# Point mutations in a minibinder against a hemerythrin-like protein

The target is a hemerythrin-like domain-containing protein from Bacteroidota.

Target sequence: MENTVIYDSDLHFEHKQWKRELEFWQDELKTFKHRLSELIGRYEDQEVLAKLEHFQNEFILHGSIIEELEETIDEHESNMAEHSKVGEEALDVALVNKHVEFRKKMETQRQIYADLKKNFYEFLTEYWT

Starting binder sequence: GPSPEEVLREVRALGRRRIAESRGAKRPFRERQLGRLVARFLRQVEAARTDGEAARRLPRAKEDFVRNAREVLPN

Computed backbone of the complex, before any changes:
């Protein structure tokens, strides 16, 4: 019976987890960008620079996506706060549906980022010097 | 904060200096990266003219543009 009612606290918990995950990704990207900058400074070979350019573009793109995801969570929190002020104890179906849609976006981006990291580590192993 | 035009001017000035200092394959590399960043920023500015969500995100877009430019055009 109670498992059919969704409360703000259920969504707040998951938002908090996603925010921490996104902050961790930002910290990792900062490290990867620093490493990439060092490699760009050391190599003059056109083929190596082209591969470094690829990763630089990917890291810039993913950094922007992470920031957009963080902003979307903030928007969801703001919308939830508005419902709480109106005195609604259970969430609107529309708010829950947006949350579920966002969870799918997080799952997709988590996979994309994992693949990017794997490719970058493989590249570093191949061109490590 | 600074207008989009002021930010663009700052980044382009930085780009001209760093590209002029570059040799070999690094010159076209930096030219392409700066071009991509400028094109992305201009699309964000244009979107902000007609889209409220894009307009709300423009301050972040300006900060990202400057940060990314400094990362692709290091000393």
């Amino acid at each position: 019976m109670e498992n059919t009612v969704i409360y703000d606290s259920d969504l707040h918990f998951e938002h908090k987890q996603w925010k921490r995950e996104l902050e961790f990704w930002q910290d990792e990207l900062k490290t990867f960008k620093h490493r990439l900058s060092e490699l760009i400074g050391r190599y003059e070979d056109q083929e190596v620079l082209a591969k470094l350019e690829h990763f630089q573009n990917e890291f810039i793109l993913h950094g922007s996506i992470i920031e957009e995801l963080e902003e979307t969570i903030d928007e969801h929190e703001s919308n939830m706060a508005e419902h709480s002020k109106v005195g609604e104890e259970a969430l609107d179906v529309a708010l829950v549906n947006k949350h579920v849609e966002f969870r799918k976006k997080m799952e997709t981006q988590r996979q994309i980022y994992a693949d990017l990291k794997k490719n970058f580590y493989e590249f570093l192993t191949e061109y490590w010097t | 904060g600074p207008s989009p035009e002021e930010v663009l001017r700052e980044v382009r000035a930085l780009g001209r200096r760093r590209i002029a200092e570059s040799r070999g394959a690094k010159r076209p590399f930096r030219e392409r990266q700066l071009g991509r960043l400028v094109a992305r920023f201009l699309r964000q500015v244009e979107a902000a003219r007609t889209d409220g969500e894009a307009a709300r995100r423009l301050p972040r877009a300006k900060e990202d543009f400057v940060r990314n430019a400094r990362e692709v055009l290091p000393n």

All structures and effects on binding are computed predictions, not measurements.

## 1. Binder position 29

Threonine in place of Phe29 is expected to hurt binding relative to the starting design, which remains the baseline until a mutant improves on it. From the binder's second helix, the phenyl ring rests against target Ile40, Leu49 and Glu53. Threonine is probably too small and polar to cover this patch, and the mutant has no reliable pose.

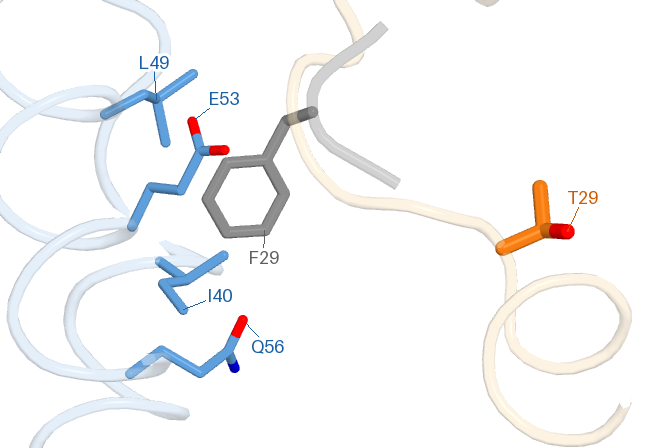
Threonine (orange) in place of Phe29 (gray), overlaid on the baseline pose, with target Ile40, Leu49, Glu53 and Gln56 (blue). The close-ups each come from a single predicted structure, whose polar contacts are dashed; the text follows the consensus of the predictions, so the two can differ.

## 2. Binder position 33

With serine in place of Gln33, the modelled interaction gets much weaker. The glutamine lies against target Glu53 and hydrogen-bonds to target Gln56 and Asn57. The mutant's placement is uncertain, but serine, although also polar, is likely too short to reach these partners.

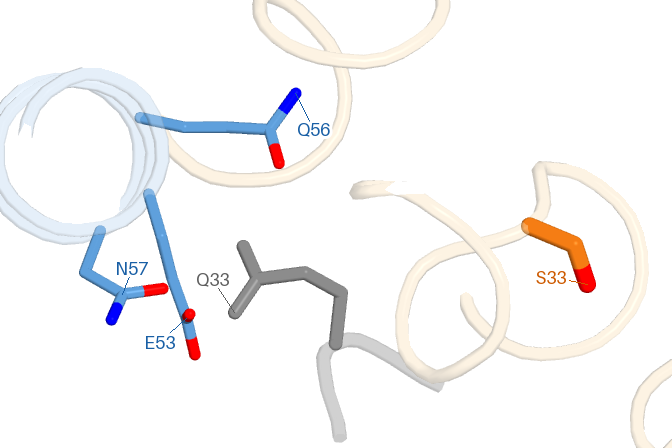
Serine in place of Gln33, overlaid on the baseline pose, with target Glu53, Gln56 and Asn57.

## 3. Binder position 37

Glutamate in place of Leu37 is expected to hurt considerably. The leucine makes a hydrophobic contact with target Ile60, whereas the mutant cannot be positioned with confidence. A carboxylate is plausibly costly beside a nonpolar residue, especially on a target helix already rich in glutamate.

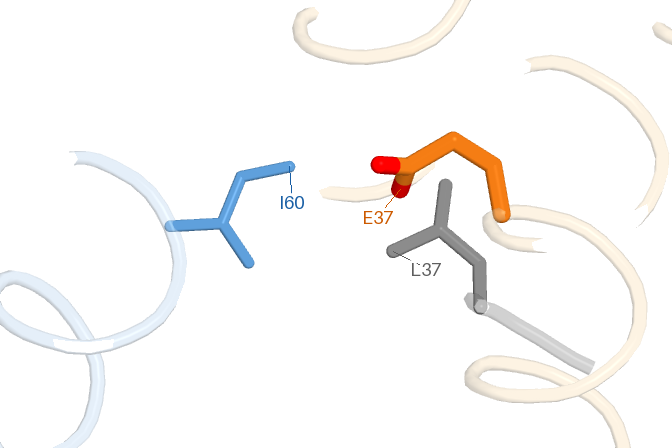
Glutamate in place of Leu37, with target Ile60.

## 4. Binder position 67

Tyrosine in place of Arg67, on the third helix, leaves the modelled interaction about the same and is not kept. A salt bridge to target Glu67 gives way to packing against target Lys30. Binder Arg60 gains a salt bridge to target Glu70, and binder Asn68 a hydrogen bond to target Lys33. Meanwhile, binder Leu37 loses touch with target Ile60, and binder Glu71 loses its salt bridge to target Lys33. These changes appear to cancel.

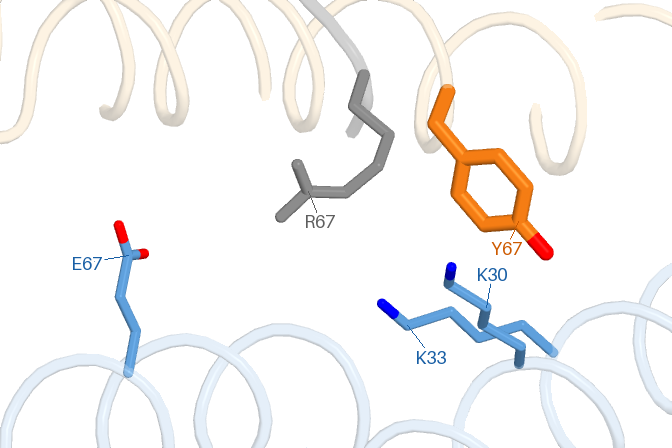
Tyrosine in place of Arg67, with target Lys30, Lys33 and Glu67.

## 5. Binder position 72

Isoleucine in place of Val72 is expected neither to help nor to hurt, so valine stays. The larger side chain still meets target Gln56 and also reaches Ile60, while binder Arg32 settles against target Glu53. Possibly offsetting this, binder Gln33 loses its hydrogen bond to target Asn57, and binder Leu37 its contact with target Ile60.

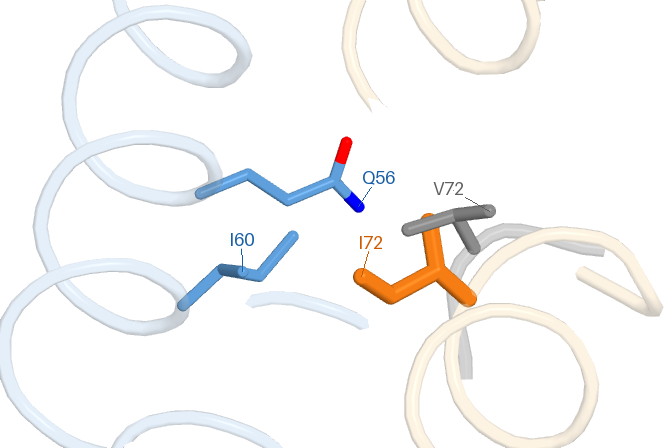
Isoleucine in place of Val72, with target Gln56 and Ile60.

## 6. Binder position 25

With isoleucine in place of Ala25, predicted binding is essentially unchanged, and the baseline stands. Packing extends from target Gln46 to Leu49, and binder Lys26 forms a salt bridge with target Glu44, but binder Gln33 no longer leans on target Glu53. The added contacts bring no evident net benefit.

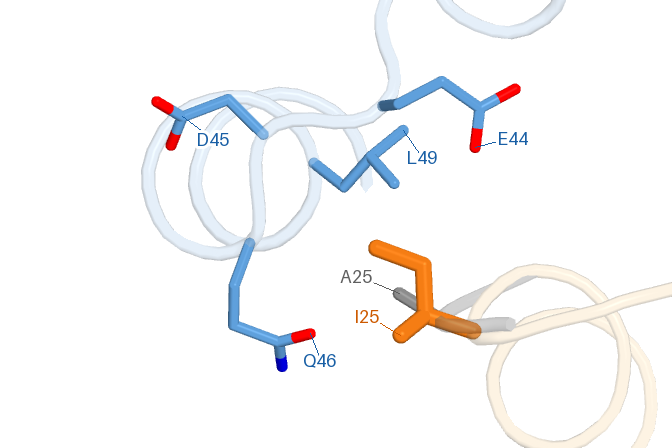
Isoleucine in place of Ala25, with target Glu44, Asp45, Gln46 and Leu49.

## 7. Binder position 40

The modelled interaction gets weaker with valine in place of Arg40. The arginine hydrogen-bonds to target Ser64, which a valine side chain cannot do. That loss is a likely cause, although there is no dependable structure of the mutant complex to confirm it.

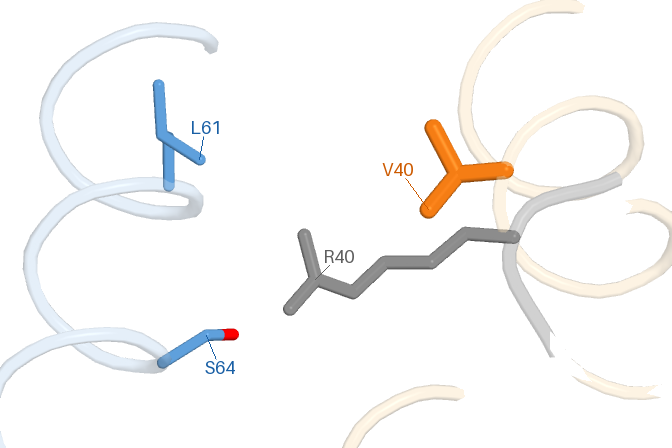
Valine in place of Arg40, with target Leu61 and Ser64.

## 8. Binder position 60

Leucine in place of Arg60 is expected to hurt substantially. The arginine lies along target Glu67 and forms salt bridges with it and with target Glu71. No clear binding mode emerges for the mutant, presumably because leucine offers these acidic residues neither charge nor hydrogen bonds.

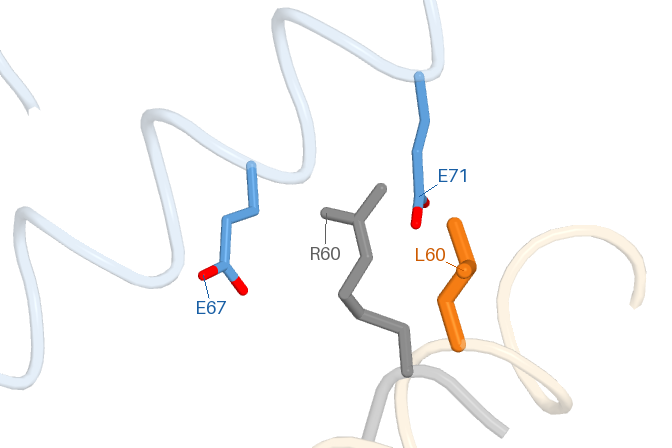
Leucine in place of Arg60, overlaid on the baseline pose, with target Glu67 and Glu71.

## 9. Binder position 26

Serine in place of Lys26 makes the modelled interaction far weaker. The lysine donates a hydrogen bond to the backbone of target Gly41 and rests on Glu44 in the adjoining target loop. Serine probably cannot span that distance, though the mutant's own contacts are unresolved.

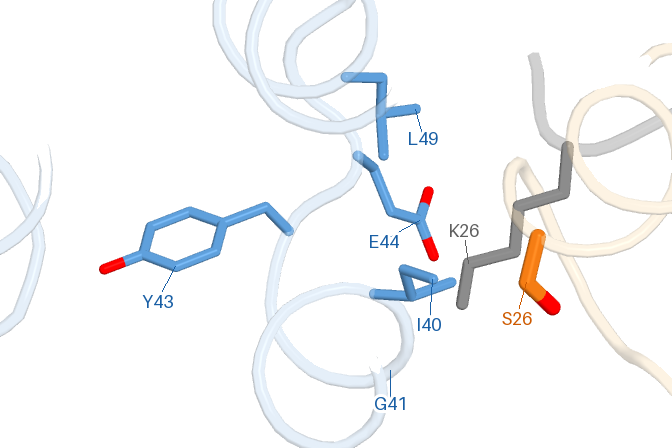
Serine in place of Lys26, with target Ile40, Gly41, Tyr43, Glu44 and Leu49.

## 10. Binder position 32

Tyrosine in place of Arg32 is expected to hurt a great deal. Like binder Arg36 one helical turn away, Arg32 forms a salt bridge with target Glu53. The mutant lacks a trustworthy pose, and either the missing charge or the bulk of the ring could be responsible.

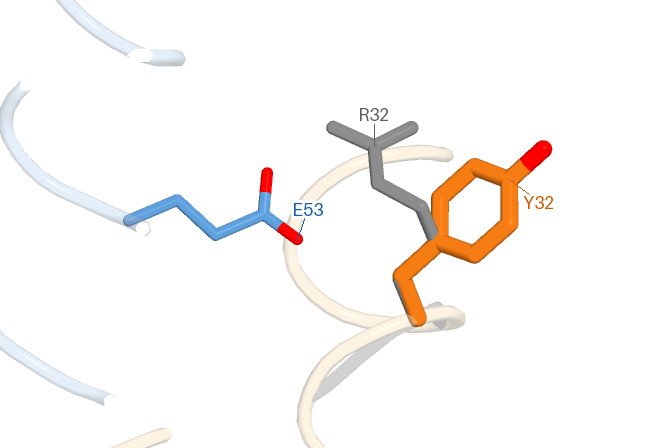
Tyrosine in place of Arg32, overlaid on the baseline pose, with target Glu53.

## 11. Binder position 67

With phenylalanine in place of Arg67, the modelled interaction gets stronger, and this mutant becomes the baseline. The salt bridge to target Glu67 disappears, and the ring lies against target Lys30 and Lys33, whose methylene chains offer nonpolar surface.

As with tyrosine, binder Arg60 and Asn68 gain bonds to target Glu70 and Lys33 respectively, while binder Leu37 leaves target Ile60. Binder Glu71 trades its salt bridge to target Lys33 for contact with target His34, and binder Lys26 loses its hydrogen bond to target Gly41. Since tyrosine makes no predicted difference, aromaticity alone seems insufficient, and a ring without the hydroxyl may sit better against the lysines.

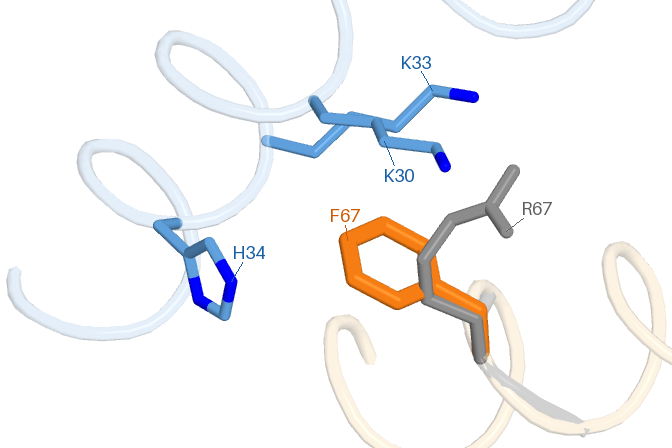
Phenylalanine in place of Arg67, with the previous binder overlaid on the new pose, beside target Lys30, Lys33 and His34.

## 12. Binder position 72

Methionine in place of Val72 is expected to help greatly, and it joins Phe67 in the baseline. Where valine touches only target Gln56, methionine contacts Gln56 and Ile60, with a backbone hydrogen bond to Gln56. Binder Lys26 also gains contact with target Leu49. Isoleucine reaches Ile60 too, without benefit, so methionine's flexible, unbranched chain may allow a closer fit. The comparison is imperfect because the isoleucine mutant lacks Phe67.

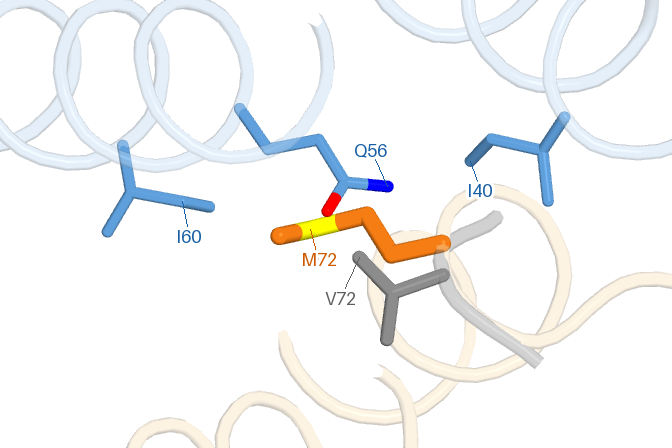
Methionine in place of Val72, with target Ile40, Gln56 and Ile60.

## 13. Binder position 71

Isoleucine in place of Glu71 weakens the modelled interaction and is not carried forward. The glutamate sits against target Lys33, His34 and Ser37 and hydrogen-bonds to His34. Isoleucine still touches Lys33 and His34 and has a backbone hydrogen bond to Ser37, but the bond to His34 is gone. Binder Phe67 also loses contact with target Lys33. These losses probably outweigh new packing between binder Gln33 and target Gln56.

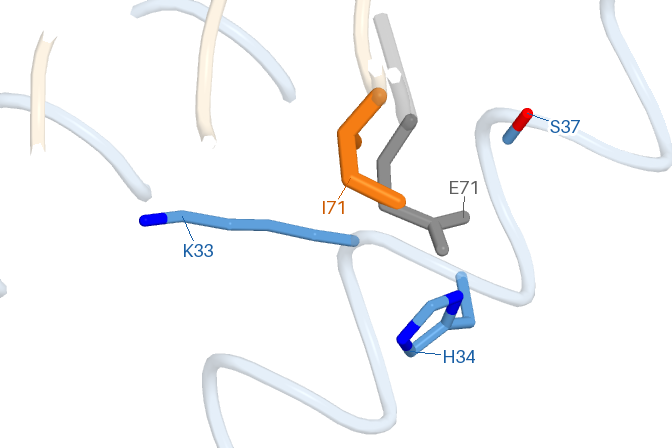
Isoleucine in place of binder Glu71, with target Lys33, His34 and Ser37.

## 14. Binder position 29

Lysine in place of Phe29 is expected to hurt severely. The ring still covers target Ile40, Leu49 and Glu53 in the baseline, whereas the mutant has no well-defined pose. Lysine could in principle pair with the glutamate, but its charge likely suits the hydrophobic residues poorly.

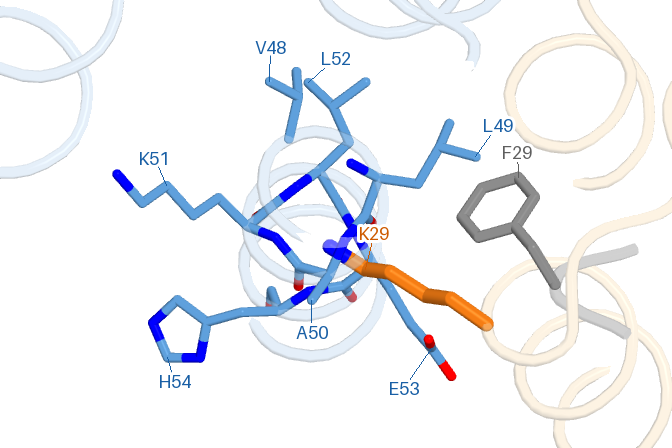
Lysine in place of Phe29, overlaid on the baseline pose, with target residues Val48 through His54.

## 15. Binder position 29

With histidine in place of Phe29, the modelled interaction gets much weaker. How this mutant sits on the target is unclear. Histidine keeps a flat ring but is smaller and more polar, suggesting that target Ile40 and Leu49 call for hydrophobic bulk.

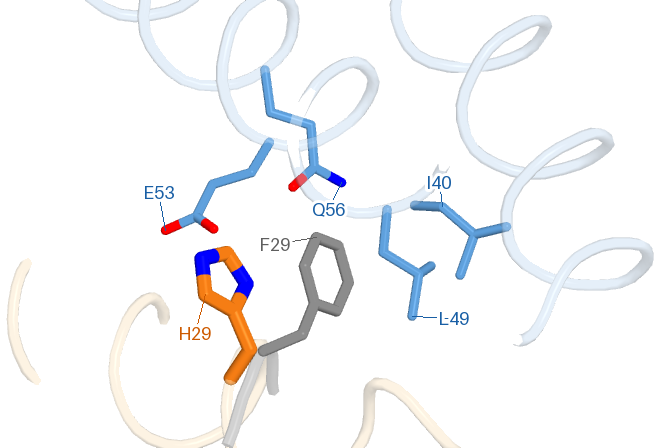
Histidine in place of Phe29, overlaid on the baseline pose, with target Ile40, Leu49, Glu53 and Gln56.

## 16. Binder position 53

Arginine in place of Glu53 is expected to help, and the mutation is kept. This binder glutamate has no persistent target contact in the baseline, and in the starting design it lies near the like charge of target Glu75. Arginine rests against target Glu71 and forms a salt bridge with it. The charge reversal plausibly adds attraction while relieving repulsion.

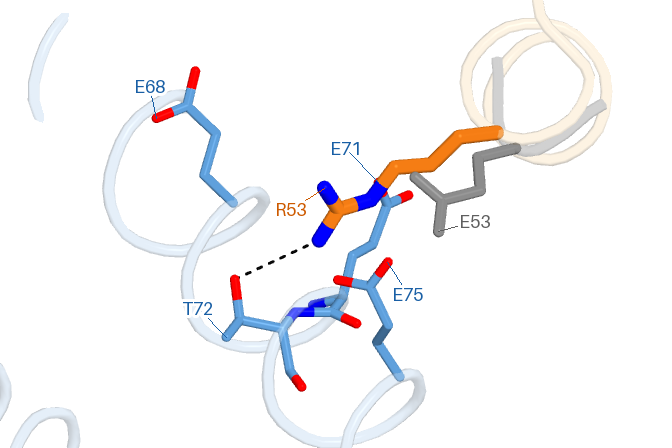
Arginine in place of binder Glu53, with target Glu68, Glu71, Thr72 and Glu75.

## Resulting design and target preferences

The best design combines Arg53, Phe67 and Met72. Its interface is confidently predicted, and its modelled interaction is far stronger than that of the starting design.

Final binder sequence: GPSPEEVLREVRALGRRRIAESRGAKRPFRERQLGRLVARFLRQVEAARTDGRAARRLPRAKEDFVFNAREMLPN

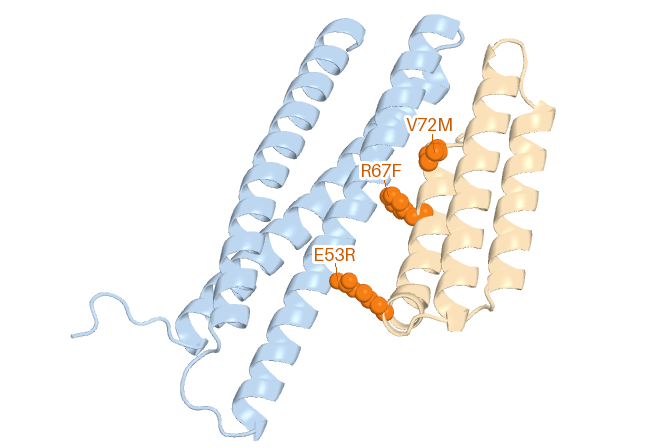
The whole final complex, with the target in pale blue, the binder in pale orange and the mutated side chains as orange spheres.

On the binder's second helix, the predictions favor a large hydrophobic ring at position 29, against target Ile40 and Leu49. Around it they favor long polar side chains: Lys26 reaching the target backbone (at Ile40 in the final design), Arg32 pairing with target Glu53, Gln33 bonding to target Gln56 and Asn57, and Arg40 bonding to target Ser64.

On the third helix, they favor arginine at positions 53 and 60, facing the target's acidic stretch around Glu67, Glu70 and Glu71. Phenylalanine suits position 67, against target Lys30 and Lys33, and methionine suits position 72, against target Gln56 and Ile60. Close relatives, tyrosine at 67 and isoleucine at 72, bring no predicted gain. Position 71 appears to prefer a side chain that can hydrogen-bond to target His34.

The predictions disfavor small, polar or charged replacements for binder Phe29, short side chains at 26 and 33, uncharged replacements for the arginines at 32, 40 and 60, isoleucine at 71, and negative charge at 37 or 53.